# A nanobody against the strand and helix face of YukD

The surface this nanobody covers lies where a β-strand runs beside a helical stretch of the ubiquitin-binding YukD-like protein from Streptococcus. Leucines and isoleucines fill the middle, with charged and polar side chains around the rim.

Target sequence: MAFENIDITIEYQNKQIDLRISRGLTLIRLEELLKELNILEQLGLNEDSDKKWELHLKNKNITVNRFEMLVNFPLGNGDILEIETYDI

Starting nanobody: EVQLVESGGGVVQPGRSLRLSCAASGFTFSKYTMHWVRQAPGKGLEWIGNIAIESIIFFNPSLKSLVTISRDDSTNTLYLQMNSLRAEDTAIYYCAKASVPNMVHLGTSGLDYWGKGTLVTVSS

In silico complex, binder last:
Amino acid sequence: MAFENIDITIEYQNKQIDLRISRGLTLIRLEELLKELNILEQLGLNEDSDKKWELHLKNKNITVNRFEMLVNFPLGNGDILEIETYDI
Amino acid sequence: EVQLVESGGGVVQPGRSLRLSCAASGFTFSKYTMHWVRQAPGKGLEWIGNIAIESIIFFNPSLKSLVTISRDDSTNTLYLQMNSLRAEDTAIYYCAKASVPNMVHLGTSGLDYWGKGTLVTVSS
């Protein structure tokens, strides 16, 4: 099945990166790809720390299933996925 | 031997569209982020954008609305679609290969092989 692309912004603190992705990705796969492609470092997140982090929809009070495809989310072009970190 | 060969350049009128191709060989194309970069007459290099694995695309913010980047891993071909061309889009257009598999840089850093470029002239 061919999935429509979507333009989103990944945000961490005061840094943003715009990207275009397939709606066929799951949220957790997107998180894995951001790590694999070295995007977190460019946003200023230290990948050597023990911090946990997740993507969350900014300014939308909606619980999402991280294992479902983005096509099943109320996610539109220009929406922001914010990186939230959790300290131990 | 890594080779990148751009094609599709030429003279086009303002407001028209143009699709550039980059034929790649000598490496496992599907594992590398591929980039488009341009250089206008008398100017420095301007990064246009790239396309990584699983077709994740990153763009120069100033050019985001003007271009579409795609790839066909079965034919080892990178594409740049440009729409609503303006005189300021006149440039030599290069494709370039990221030096490390699965690596994305937002700009011209980390590019080890470049094509010779294809000239696009936007002129009345």

All structures and outcomes here are computed, not measured. Numbering is sequential along each chain, not by an antibody scheme. Every target residue named falls below 50, and every binder residue above it. Each step modifies the running best, initially the starting nanobody.

## CDR2 across the strand and helix

We begin with Phe58Ile/Phe59Tyr. The binder's Phe58 rests against target Ile17, Leu19 and Ile39, and Phe59 against Arg20. Computed binding goes down sharply. Tyr59 adds a hydrogen bond to Arg20, but Ile58 no longer reaches Ile39, and framework Lys64 leaves target Asp7. An underfilled hydrophobic patch is the likely cost, though the two replacements cannot be separated.

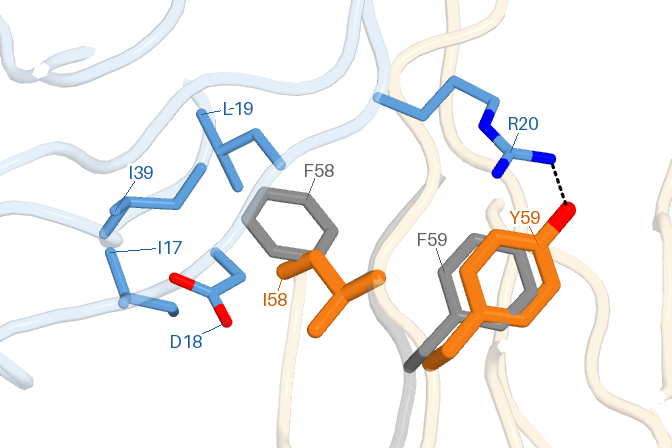
Phe58Ile/Phe59Tyr, with old side chains gray, new ones orange, and target residues including Ile17, Leu19, Arg20 and Ile39 blue. Each close-up shows one of several predicted models, with close polar atoms joined by dashes; some don't hold up in repeat predictions, and the text doesn't count them.

Ile53Tyr/Phe58Val replaces the same ring along with Ile53, which lies on target Leu33 and Leu37. This design ranks far lower. The prediction cannot place it reliably, so there are no contacts to interpret, though both steps share a smaller side chain at 58.

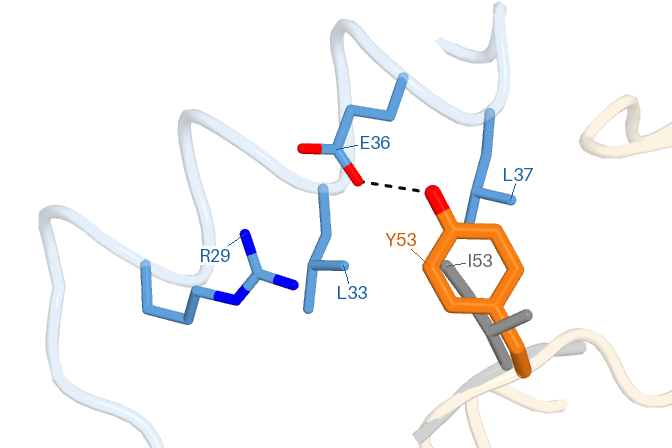
Ile53Tyr beside target Arg29, Leu33, Glu36 and Leu37.

Ser55Pro alters a residue that only grazes target Arg20. It underperforms in silico. Proline is just as peripheral, but Glu54 gains contact with target Leu25 and Asn102 loses its hydrogen bond to Glu36. Perhaps the constrained backbone shifts how the loops sit.

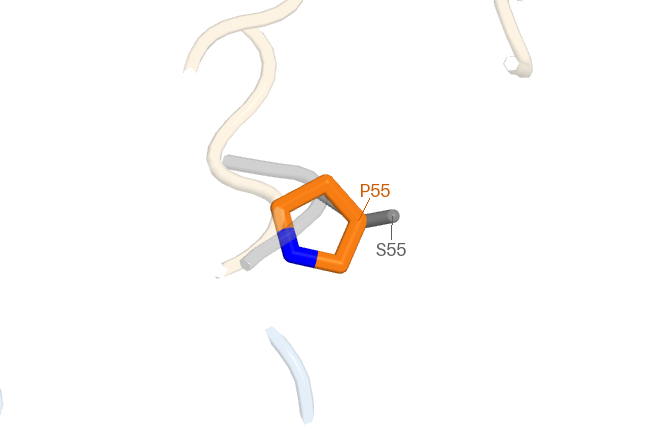
Ser55Pro, with no target residue near enough to draw.

Ile53Asn/Pro101Glu pairs the isoleucine on Leu33 and Leu37 with a CDR3 proline that has no consistent target contact. Predicted affinity is lower. Asn53 only brushes Leu37, and Glu101 finds no steady partner. Phe59 spreads onto Asp18 and Leu19, while the Lys64 contact with Asp7 and the Asn102 bond to Glu36 disappear. Poorer hydrophobic cover of the helix is a plausible cause, but removing the proline may also matter.

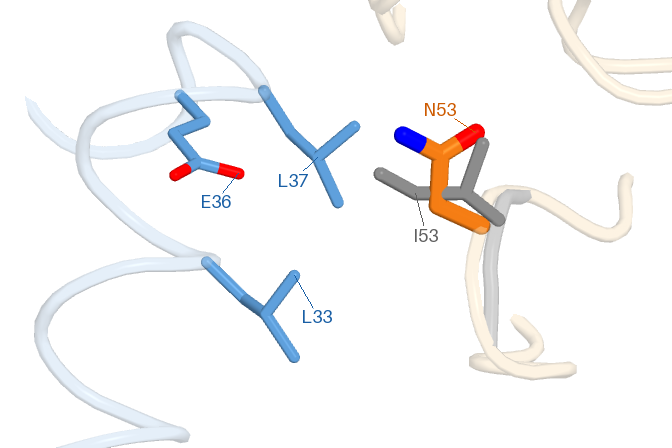
Ile53Asn with target Leu33, Glu36 and Leu37.

Next is Glu54Met/Phe59Leu. Glu54 forms a salt bridge with target Arg29 and touches Leu33, while Phe59 leans on Arg20. The pair comes out behind in the prediction. Met54 keeps Leu33 without the salt bridge, Leu59 merely skims Asp18 and Arg20, and Lys64 trades Asp7 for a backbone hydrogen bond to Arg20. Either the missing charge or the missing ring could be responsible.

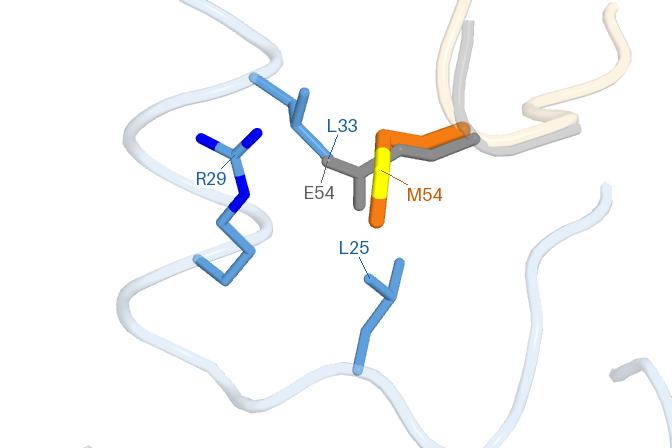
Glu54Met with target Leu25, Arg29 and Leu33.

Ile56Leu moves a branch on the side chain that meets target Ile21 and Leu33. Computed binding is essentially unchanged. Leu56 keeps Leu33 and exchanges Ile21 for Leu19, apparently an even hydrophobic trade. The starting nanobody remains the running best.

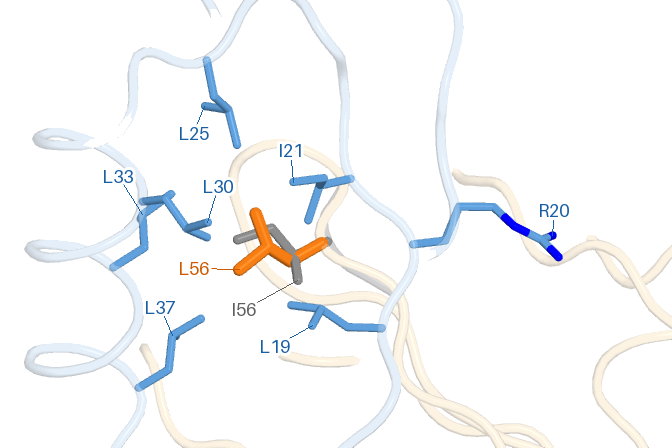
Ile56Leu among target residues including Leu19, Ile21, Leu33 and Leu37.

## CDR3 at the end of the helix

In Asn102Trp/Met103Asp, the original asparagine touches and hydrogen-bonds to target Glu36, and the methionine lies against Asn38. The design ranks lower. Trp102 makes only glancing contact with Glu36 and Leu37. Asp103 hydrogen-bonds to Asn38, Phe58 gains Leu37 and Leu106 gains Ile39, evidently without making up the difference.

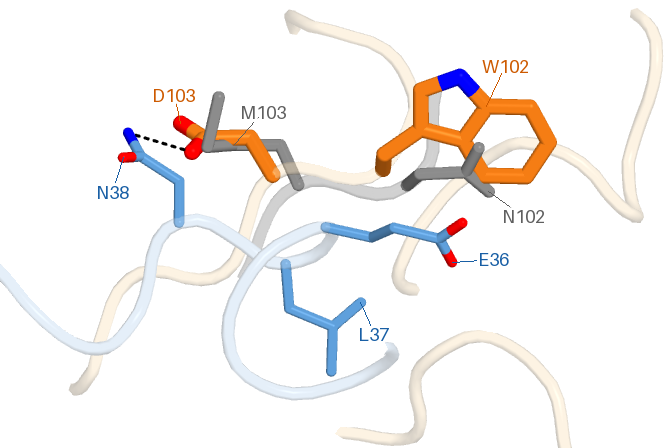
Asn102Trp/Met103Asp with target Glu36, Leu37 and Asn38.

The following step is Asn102Trp alone, replacing only the partner of Glu36. Predicted affinity is again lower. The indole hardly engages Glu36 or Leu37, so it seems to surrender a hydrogen bond without supplying packing in return. That could account for the previous result without implicating Asp103.

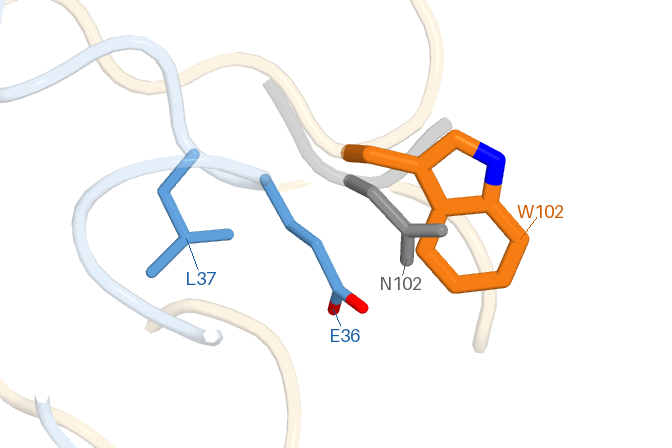
Asn102Trp beside target Glu36 and Leu37.

Ile56Val/Asn102Ile shortens the CDR2 residue on Ile21 and Leu33 and makes the partner of Glu36 hydrophobic. It outperforms the starting nanobody in silico and becomes the running best. Val56 contacts Ile21 and Leu37, while Ile102 sits against Glu36 with no hydrogen bond, so that bond is dispensable here. Compact branched side chains may fit more comfortably, but neither replacement can take the credit alone.

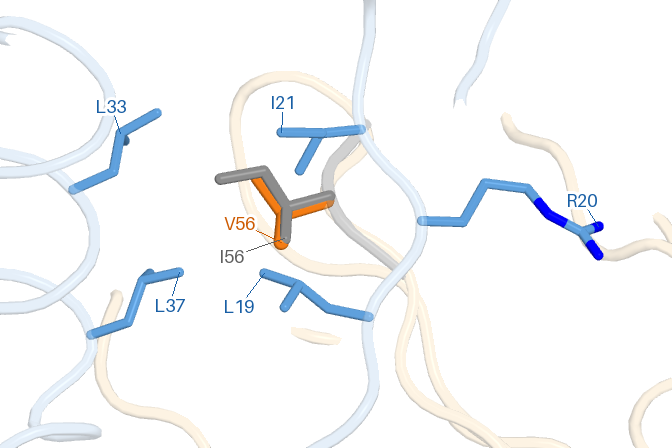
Ile56Val among target residues including Ile21, Leu33 and Leu37.

On this background, Met103Lys puts a charge on the residue lying against target Asn38. The ranking holds about level, and Met103 stays. Lysine makes the same contact, probably through its aliphatic stem with the charge left in solvent.

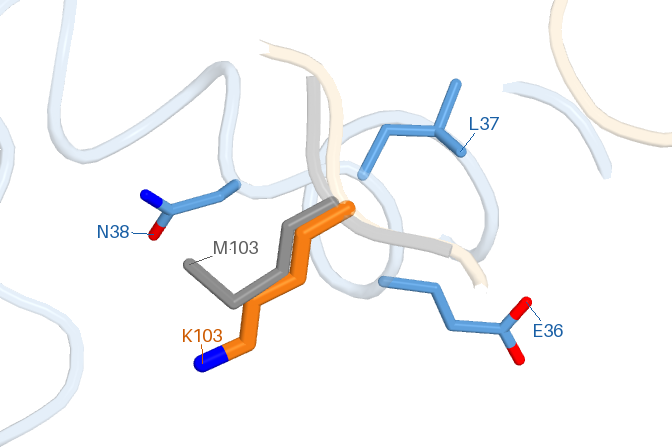
Met103Lys with target Glu36, Leu37 and Asn38.

## The strand edge and the neighboring loops

Ile57Met changes a residue that pairs with target Arg20 through a main-chain hydrogen bond and also packs against it. Computed binding goes up, and Met57 joins the running best. Both contacts persist, and the framework now engages Arg20, with backbone hydrogen bonds from Lys64 and Val67 and a further hydrogen bond from Thr68. Lys64 lets go of Asp7. Flexible, unbranched methionine may allow the arginine to settle against the framework.

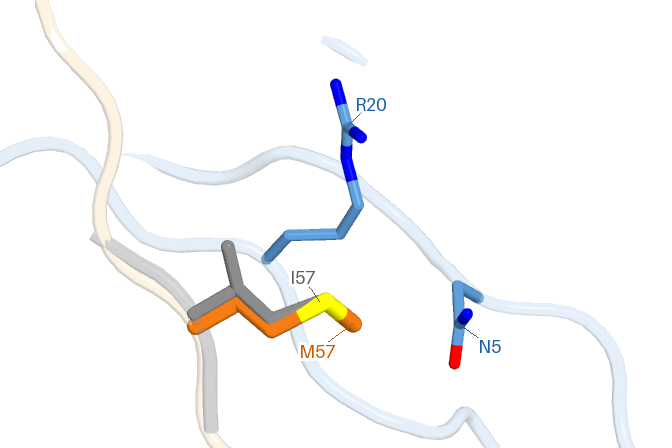
Ile57Met beside target Asn5 and Arg20.

Back in CDR3, Met103Pro replaces the neighbor of target Asn38. It comes out behind the running best in the prediction. Pro103 still meets Asn38, but Ile102 slides from Glu36 to Leu37. Since lysine is tolerated, the likelier problem is proline's restriction of the loop backbone.

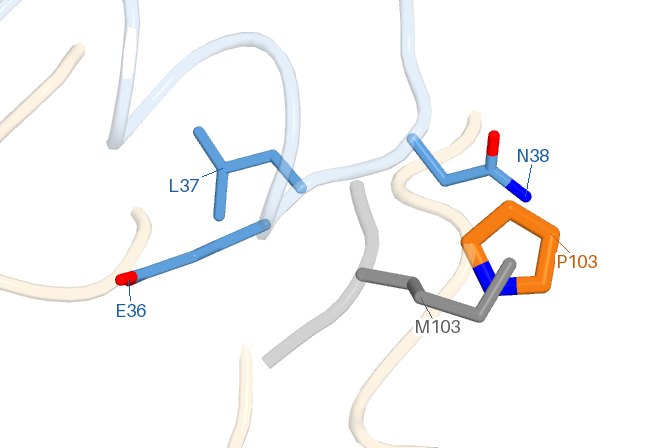
Met103Pro near target Glu36, Leu37 and Asn38.

Val56Leu lengthens the side chain touching target Ile21 and Leu37. The design ranks lower, although Leu56 keeps both and adds Leu19 and Leu33. The contacts alone do not explain this. Leucine roughly matches isoleucine on the earlier background, so the smaller valine may fit with less strain than either.

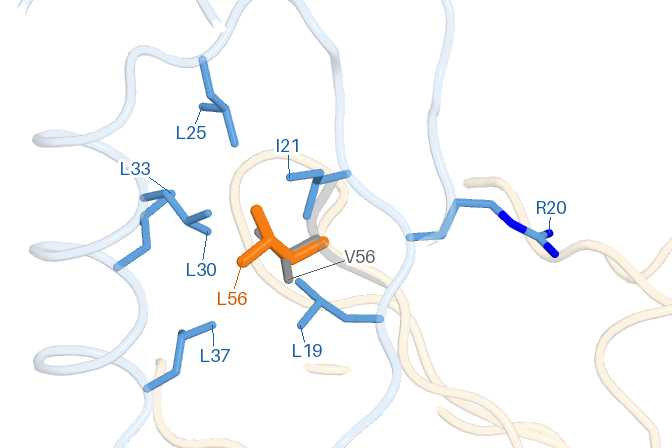
Val56Leu among target residues including Leu19, Ile21, Leu33 and Leu37.

Met57Tyr puts a ring on the residue paired with target Arg20. Predicted affinity is much lower. Tyr57 retains the pairing and adds a hydrogen bond to Arg20, and Phe58 and Phe59 gain contacts. However, Lys64 loses its salt bridge with Asp18, and both Lys64 and Thr68 lose their bonds to Arg20. The bulky ring probably disrupts the framework network that methionine permits.

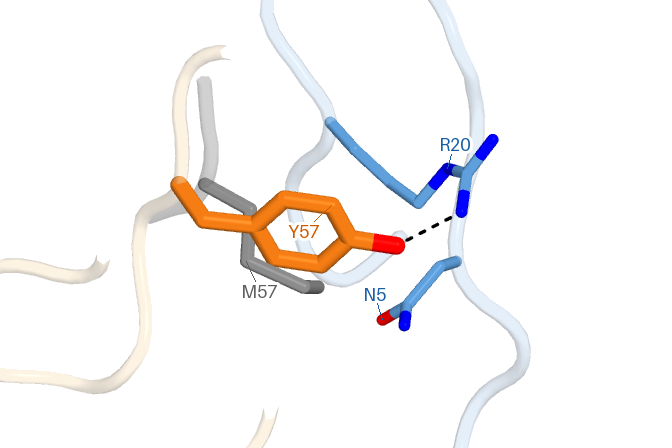
Met57Tyr beside target Asn5 and Arg20.

## The hydrophobic patch and its rim

Val104Arg replaces a CDR3 valine that nestles against target Leu37 and Ile39, pairs its backbone with that of Leu37, and makes a backbone hydrogen bond to Gln42. Computed binding falls steeply. Arg104 only brushes Asn38, Glu41 and Gln42, and Ile102 and Met103 lose their contacts too. A long charged side chain apparently cannot occupy this nonpolar site and dislodges the loop.

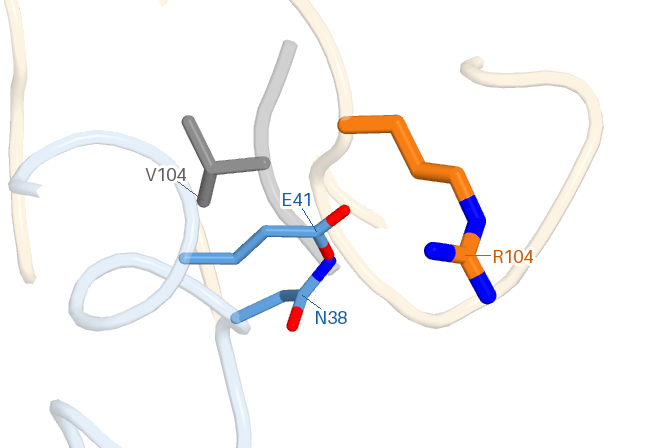
Val104Arg near target Asn38 and Glu41, with the old binder laid onto the new pose.

Met103Ser trims the side chain lying on target Asn38. The prediction is about even, and the running best keeps methionine. Serine has only faint contact with Glu36, Leu37 and Asn38, suggesting that packing at 103 contributes little.

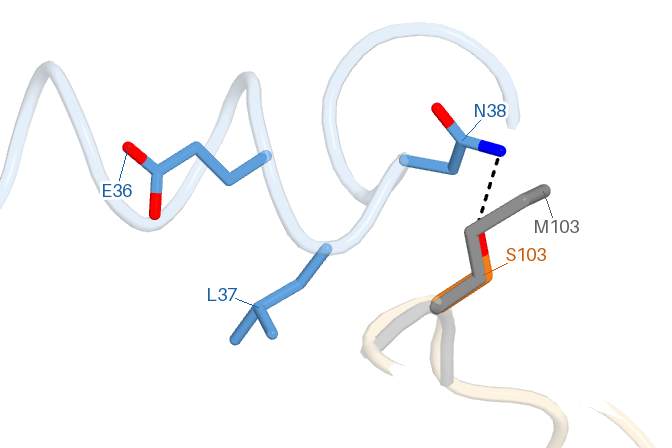
Met103Ser with target Glu36, Leu37 and Asn38.

Val56Met/Val104Phe enlarges two valines, the first on Ile21 and Leu37, the second on Leu37 and Ile39 with backbone bonds to Leu37 and Gln42. It underperforms in silico by a wide margin. Met56 adds Leu33 and other packing appears, but Phe104 keeps only its hydrophobic contacts, and Lys64 and Val67 lose their backbone bonds to Arg20. Extra bulk at either site may hold the chains too far apart for hydrogen bonding.

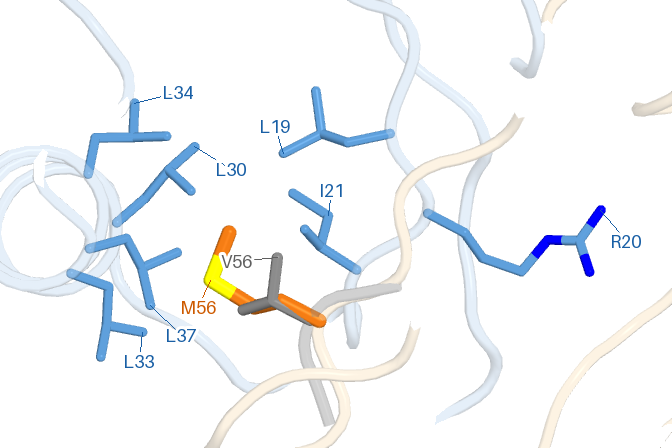
Val56Met among target residues including Ile21, Leu33 and Leu37.

Glu54Arg reverses the charge of the residue that bridges to target Arg29 and touches Leu33. This design ranks far lower. Arg54 still meets Leu33 but brings a positive charge close to Arg29. Ile53 loses Leu33, while Phe58 gains Leu37 and Leu106 gains Ile17. Repulsion in place of a salt bridge is the likely explanation.

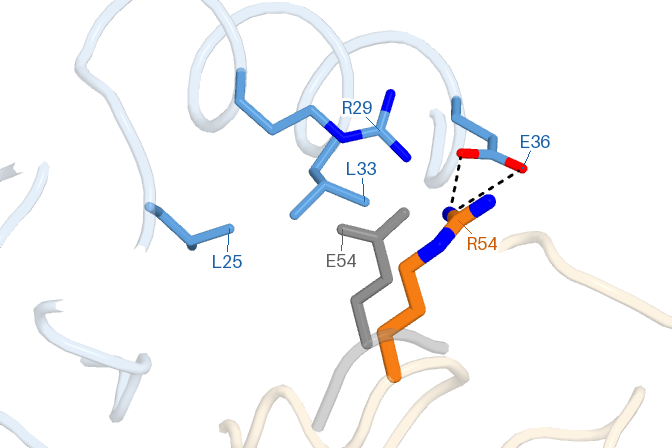
Glu54Arg with target Leu25, Arg29, Leu33 and Glu36.

## The whole interface

The overall best is Ile56Val/Ile57Met/Asn102Ile, which ranks higher than the starting nanobody and has a confidently predicted interface.

Its sequence: EVQLVESGGGVVQPGRSLRLSCAASGFTFSKYTMHWVRQAPGKGLEWIGNIAIESVMFFNPSLKSLVTISRDDSTNTLYLQMNSLRAEDTAIYYCAKASVPIMVHLGTSGLDYWGKGTLVTVSS

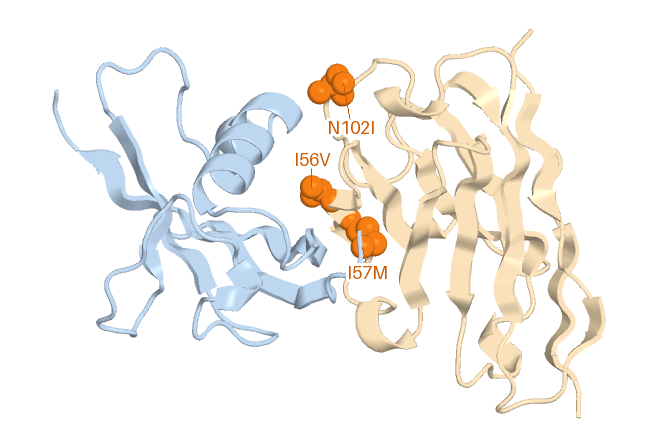
The whole complex, target pale blue and binder pale orange, with the Ile56Val/Ile57Met/Asn102Ile side chains as orange spheres.

The predictions favor a binder that covers the hydrophobic middle while preserving main-chain pairing on both sides, from position 57 to target Arg20 and from 104 to target Leu37. They prefer flexible methionine at 57, alongside framework bonds to Asp18 and Arg20, and small valines at 56 and 104. Hydrophobic Ile53, aromatic Phe58 and Phe59, and compact Ile102 also appear suitable, though that evidence comes from paired replacements. At the rim, they favor an acidic residue at 54 facing target Arg29, while 103 accepts methionine, lysine or serine.

They disfavor arginine at 54 or 104, large rings at 57 or 102, proline at 55 or 103, and extra bulk at 56 and possibly 104. On this surface, added contacts often accompany lower predicted affinity, particularly when a salt bridge or backbone hydrogen bond is lost in exchange.